Side chain changes in a minibinder against a DUF4351 protein

The starting design was a 90-residue helical minibinder against a DUF4351 domain-containing protein from Nostocales. Every structure and binding outcome here is a prediction from a modelled interface, with nothing measured.

Target: MEVLAGLRFEKDLVRQFLREDIMKESVIYQDIVQKEALKMINRQIKKRFGDVNDPLMTKIRNLSADDLEDLGEALFDFYEVADLVTWLNQKVSN

Starting design: SEAERERREAERLKRFVKAQVALVLLEAEDGGLIDDAERRRLLRRRLRKIDRPRTLAGAQAALVAVVRLGFMVRVGVKALRRRRRRRRRQ

This is the structural model for those sequences.
């Protein structure tokens, strides 16, 4: 089993899955990625700021997986809910 | 049979999860969170865990686990890169 992790084998395996009829699994995977990212972000926001209002929740819920990752990184710098509001407004506007 | 179809689906899902683990750990190494030795060790450990369950429910749990790992890795890489950029340019 220790040879399973060879770089050539890993890359070939990934390419095979992405090339063939993986689209259904890839789409399902990306949907799960967004939903799990949202769950993790919501836990962090609730822990740090408590419940936030429905307009803010809707904006967060509509973020892509990539945007949720950016938010996860930006959260390290937030001190208060106003920082979240500012970040979300800048993300949507820009 | 339905049991056979479910088993085949579980095996297909496990193969997909293995590919995603390999990609995520490559992202972690490329981003500087782990070195090559750690990547190989973590990959072997994760692949063994993915192979253990024989049911579709077990394969689905493995899928959720790799998705969470991916999120943590991507956030961590972004945070590390942002910290390094701030120290060097600002």

Binder helix 3 supplied most of the interface. Its Leu63, Val67, Phe71 and Met72 covered a largely hydrophobic target surface including Tyr29, Ile32, Val33 and Met40. Its Arg68, Arg74, Lys78 and Arg82 formed salt bridges with the target's Glu36, Glu69, Asp70, Glu73 and Asp77. From helix 1, Phe16 and Gln20 rested against target Tyr29.

Each variant was made from the best design so far, called the parent sequence, and all changes were in the binder.

1. The Val67→Met change seemed to hurt predicted binding badly. Valine had fitted among target Tyr29, Ile32, Val33 and Glu36. Methionine lost Val33, the binder shifted, and binder Leu63 came off target Tyr29. The longer side chain probably did not fit a space suited to a compact one.

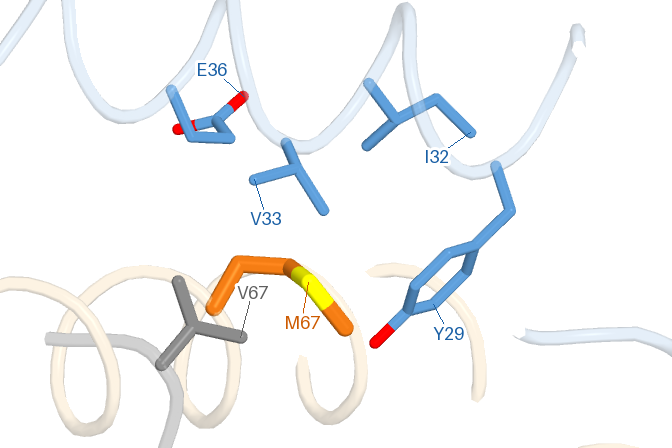
Val67→Met beside target Tyr29, Ile32, Val33 and Glu36, with the old side chain gray, the new one orange and target residues blue. Only one of the repeated predictions is pictured each time, with dashes for its possible hydrogen bonds; the description keeps to bonds found in a majority of the models.

2. When it came to Phe71→Tyr with Arg74→Phe, predicted binding got much worse. Phe71 had nestled among target Ala37, Met40, Ile41, Leu68 and Glu69, while Arg74 paired with that glutamate. The variant could not be placed reliably. Burying a hydroxyl or losing the salt bridge could each have been responsible.

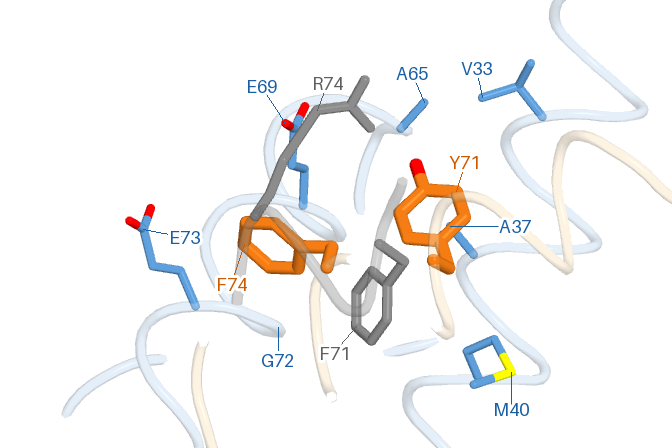
Phe71→Tyr and Arg74→Phe, with target residues including Ala37, Met40 and Glu69.

3. Relative to the parent sequence, Arg82→Leu seemed to leave modelled complex formation about the same, and it was not kept. Leucine still touched target Glu73 but gave up the salt bridges to Glu73 and Asp77. Those pairs may have added little, as often happens with charges exposed to water.

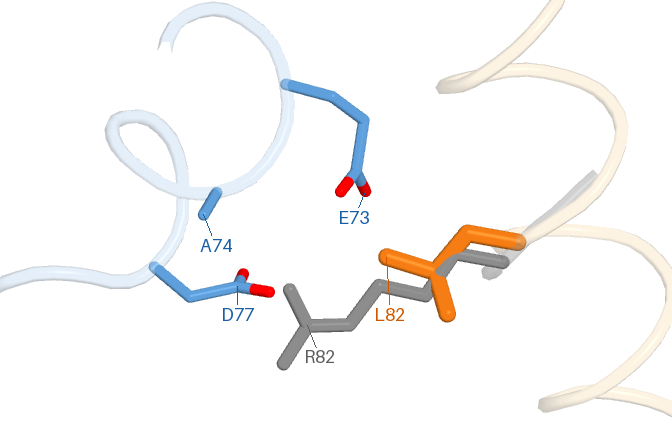
Arg82→Leu beside target Glu73, Ala74 and Asp77.

4. Introducing Arg44→Gln and Val67→Lys gave far looser predicted binding. No dependable arrangement of the complex emerged. Arg44 had made no lasting target contact, so the likelier cause was placing a long, charged lysine against target Ile32 and Val33, though that change was not tested alone.

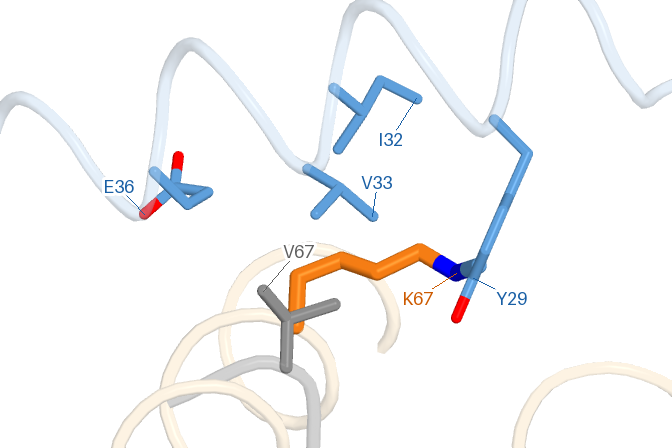
Val67→Lys among target Tyr29, Ile32, Val33 and Glu36.

5. Lys78→Asn was strongly unfavorable for predicted binding. Lysine had lain along target Glu69 and Glu73 and formed a salt bridge with Asp70. Asparagine kept only Glu73, and the binder moved, with its Val64 now meeting target Glu36. This acidic patch apparently needed lysine's reach, its charge or both.

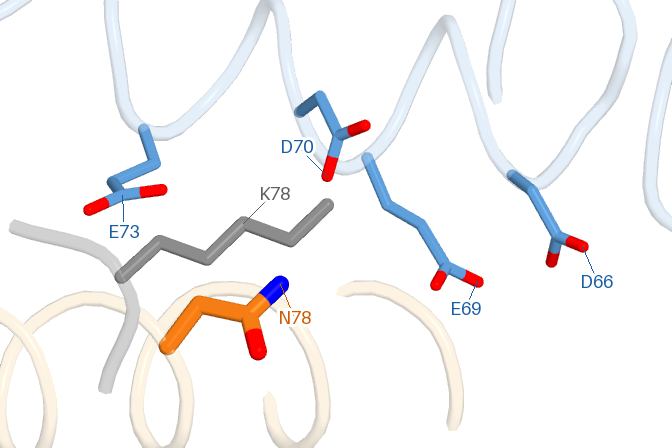
Lys78→Asn facing target Asp66, Glu69, Asp70 and Glu73.

6. The Arg44→Glu change seemed to help predicted binding and was carried forward. Neither residue at this helix 2 position held on to the target, although binder Leu26 gained a contact with target Lys11. Direct contacts did not explain the gain. An acid may have eased repulsion within the arginine-rich binder.

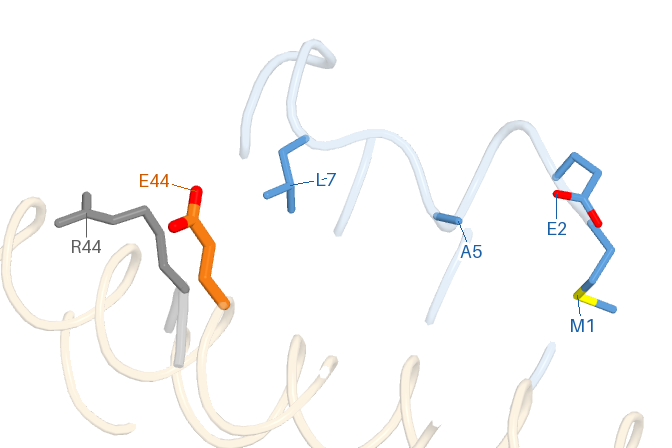
Arg44→Glu, shown with target Met1, Glu2, Ala5 and Leu7.

7. With Gln20→Leu and Ala79→Tyr, predicted binding got better, and both joined the parent sequence. Leucine stayed against target Ile22 and Tyr29 but lacked glutamine's hydrogen bond to Tyr29. Alanine had only grazed target Glu73, whereas tyrosine reached target Phe76. Added nonpolar packing plausibly outweighed the losses elsewhere: binder Leu63 and Val67 left target Tyr29, and binder Asp30 lost its salt bridge to target Arg15.

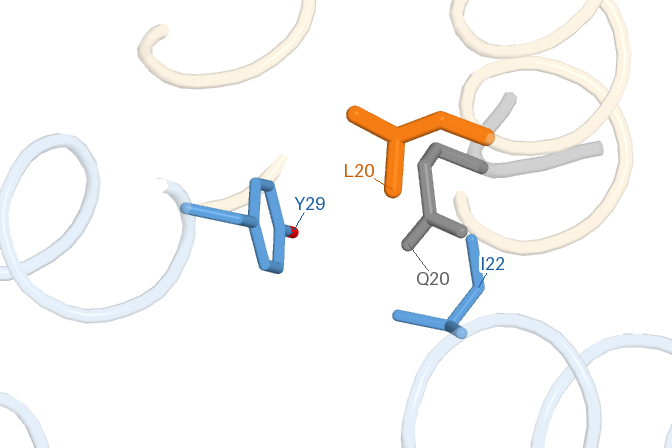
Gln20→Leu beside target Ile22 and Tyr29.

8. Relative to the parent sequence, Leu23→Ile, Leu26→Lys, Arg68→Gln and Arg74→Gln seemed to strongly disfavor modelled complex formation. The binder shifted, with position 23 releasing target Leu18 and Arg19, and position 26 releasing target Lys11 and Arg15. Gln68 hydrogen-bonded to target Glu36 and Gln74 still touched target Glu69, but both salt bridges were gone. Losses on either helix could have mattered.

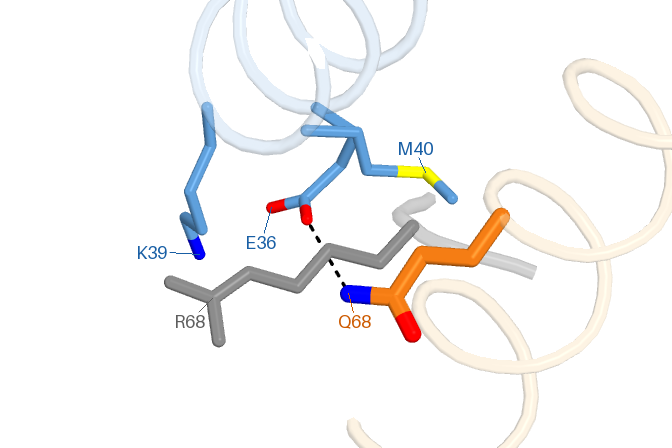
Arg68→Gln beside target Glu36, Lys39 and Met40.

9. Introducing Leu20→Gln, Glu29→Ser, Arg46→Tyr and Tyr79→Ala gave looser predicted binding. In a shifted pose, Gln20 recovered its hydrogen bond to target Tyr29 and binder Leu63 returned to that ring, but Ala79 only brushed target Phe76. Ser29 lost glutamate's salt bridge to target Lys11, and position 46 stayed out of contact. The result fitted the undoing of variant 7, though the other changes may have contributed.

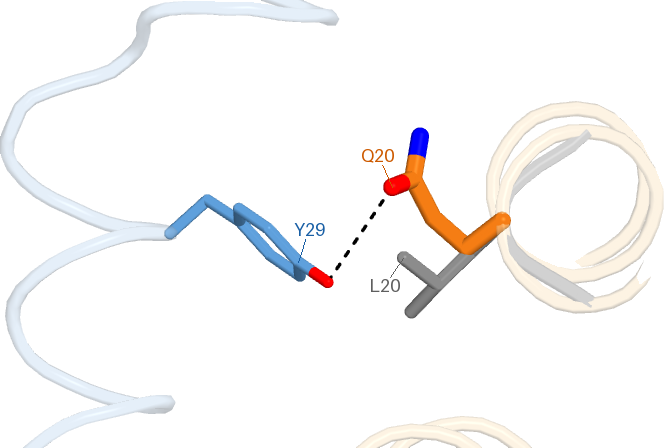
Leu20→Gln beside target Tyr29, with the old binder laid onto the new pose.

10. The combination of Leu20→Ser, Glu29→Ile, Arg74→Tyr and Lys78→Ile was very unfavorable for predicted binding. The modelled complex was too uncertain to show new contacts. The changes removed a hydrophobic partner for target Ile22 and Tyr29, along with the charges that had paired with target Lys11, Glu69 and Asp70. Given variant 5, losing binder Lys78 was a likely contributor.

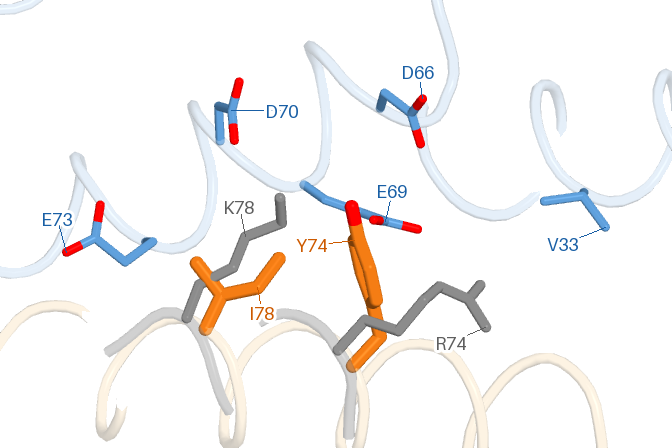
Lys78→Ile and Arg74→Tyr near target Glu69, Asp70 and Glu73, with the variant laid onto the earlier pose.

11. The Phe16→Leu, Leu26→Phe, Glu27→Lys and Arg68→Gln changes seemed to hurt predicted binding. Position 16 traded target Ile22, Glu25 and Tyr29 for Glu20 and Met23, and position 26 traded target Lys11 and Arg15 for Glu10. Binder Leu20 also left target Tyr29, while binder Ala22 met target Leu13. Lys27 lost the salt bridge to target Arg19, and Gln68 replaced the one to target Glu36 with a hydrogen bond. Poorer charge pairing and less cover on target Tyr29 were both plausible causes.

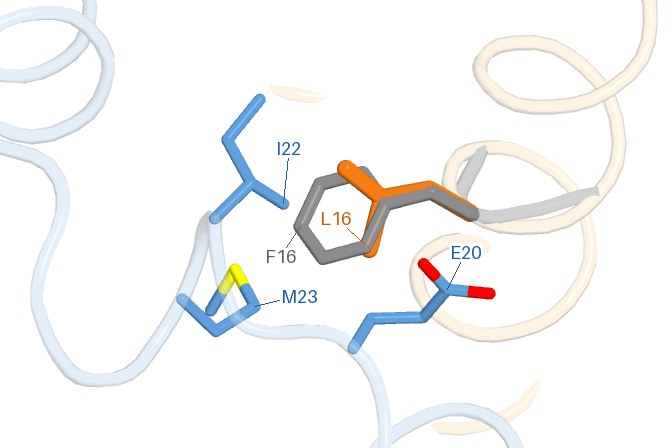
Phe16→Leu near target Glu20, Ile22 and Met23, with the old binder laid onto the new pose.

12. When it came to Phe16→Leu, Leu20→Gln, Leu23→Glu and Phe71→Ile, predicted binding stayed about where it was, so the parent sequence was retained. The binder settled differently. Ile71 kept target Ala37 and Met40 but exchanged Ile41, Leu68 and Glu69 for Val33 and Glu36, and Leu16 made only glancing contacts. Gln20 hydrogen-bonded to target Tyr29, Glu23 formed a salt bridge with target Lys24, and binder Val67 regained target Tyr29 and Ile32. These gains may have offset the loss of the aromatic rings.

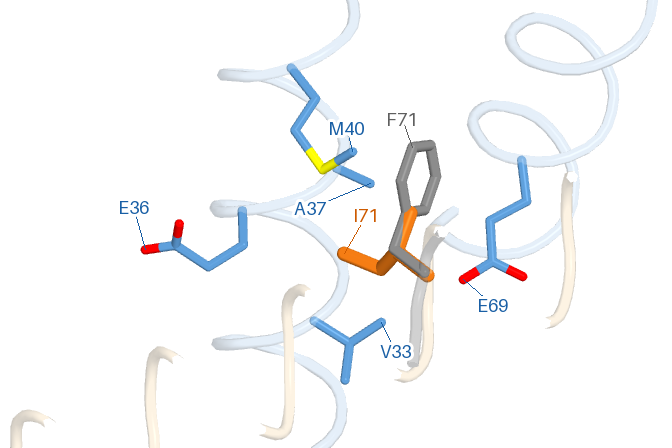
Phe71→Ile near target Val33, Glu36, Ala37, Met40 and Glu69, with the old binder laid onto the new pose.

13. Relative to the parent sequence, Leu20→Ala, Val67→Ile, Arg68→Val and Phe71→Ser seemed to sharply disfavor modelled complex formation. The binder found no convincing position. Serine put a small polar group where phenylalanine had covered target Ala37, Met40 and Ile41, and valine could not form a salt bridge with target Glu36. Less bulk at binder position 20 and more at 67 may have added to the damage.

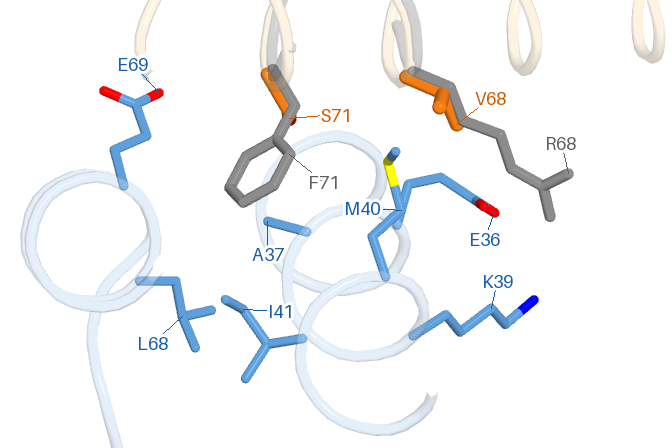
Arg68→Val and Phe71→Ser near target Glu36, Ala37, Met40 and Ile41, with the variant laid onto the earlier pose.

14. Introducing Leu20→Lys, Val64→Ile, Val75→Ala and Arg82→Ile gave much looser predicted binding. Lys20 paired with target Glu69 instead of lying on Ile22 and Tyr29, and position 75 moved from target Glu69, Gly72 and Glu73 to Phe76. Ile64 kept target Glu36, but Ile82 lost contact. Although helix 1 gained other contacts, binder Phe71, Met72 and Arg74 each lost some packing, suggesting that helix 3 had been unseated.

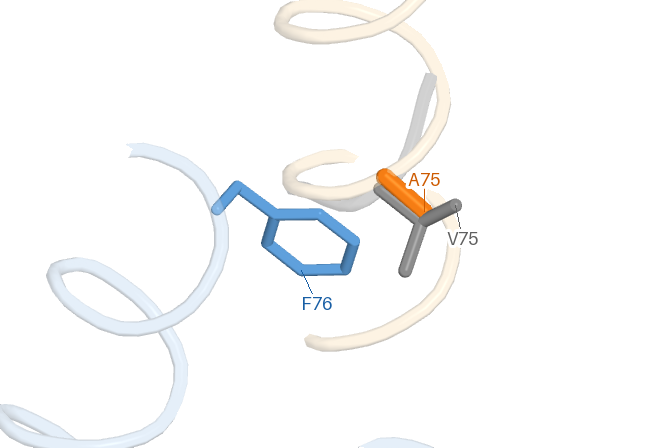
Val75→Ala beside target Phe76, with the old binder laid onto the new pose.

15. The set of Leu23→Lys, Ala37→Gly, Leu43→Ala and Met72→Ile was favorable for predicted binding and was carried forward. Ile72 lay against target Met40, as methionine had. Lys23 gave up leucine's contacts with target Leu18 and Arg19, and positions 37 and 43 remained off the interface. The contacts did not explain the improvement, and no single change could be credited.

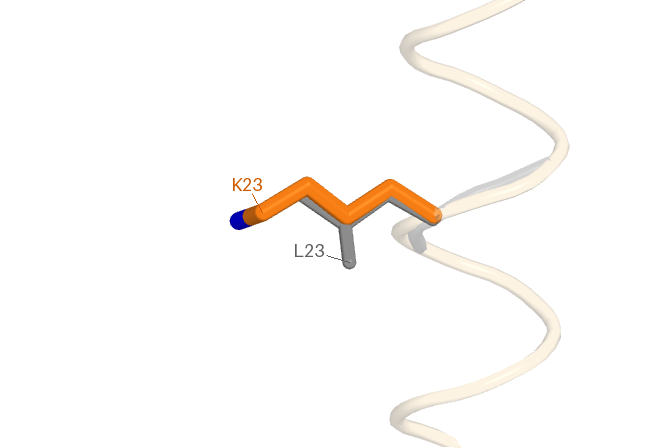
Leu23→Lys, with the old binder laid onto the new pose and no target residue close enough to draw.

16. The Arg46→Ile and Thr55→Asn changes seemed to do essentially nothing to predicted binding and were not kept. Position 46 in helix 2 and position 55 in a loop had no persistent target contact before or after, which probably explained the tolerance.

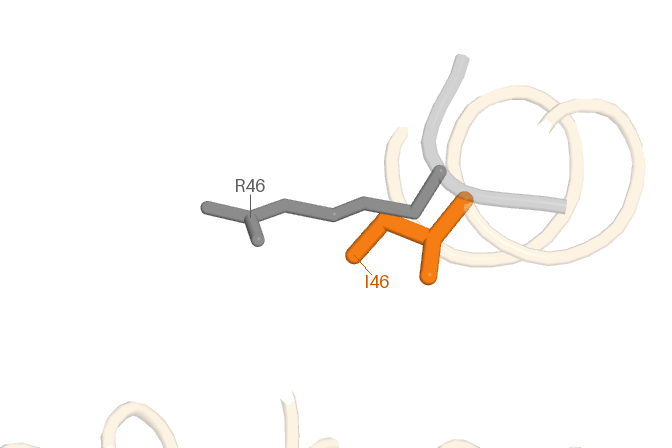
Arg46→Ile, with no target residue close enough to draw.

The best design was variant 15, whose predicted binding was far better than the starting design's, with a confidently modelled interface. It carried Gln20→Leu, Leu23→Lys, Ala37→Gly, Leu43→Ala, Arg44→Glu, Met72→Ile and Ala79→Tyr.

Final design: SEAERERREAERLKRFVKALVAKVLLEAEDGGLIDDGERRRLAERRLRKIDRPRTLAGAQAALVAVVRLGFIVRVGVKYLRRRRRRRRRQ

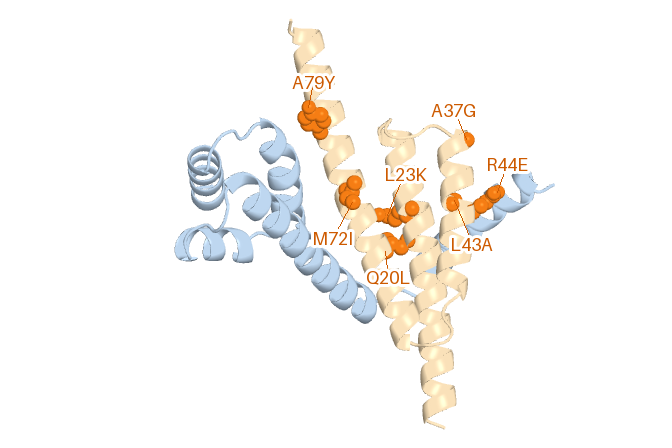
The final complex, with the target pale blue, the binder pale orange and side chains that differ from the start as orange spheres.

Overall, the predictions favored a binder helix 3 that combined hydrophobic packing with long, positive side chains. The packing came from a compact valine at 67 against target Ile32 and Val33, nonpolar residues at 71 and 72 on target Met40, and valine at 75 over target Gly72. Phenylalanine suited position 71, though isoleucine was tolerated alongside other changes. Leucine at 20 and tyrosine at 79 were favored as a pair, covering target Tyr29 and Phe76.

Among the binder's charges, Lys78 facing target Glu69 and Asp70 had the clearest support. Arg68 and Arg74 looked worth keeping, though they were only changed in combinations, while Arg82 was replaceable by leucine. Away from the interface, glutamate was preferred to arginine at 44. The predictions argued against a longer side chain at 67 or a short, neutral one at 78 and, less certainly, against a charge at 67, polar groups at 71 and removing several salt bridges at once.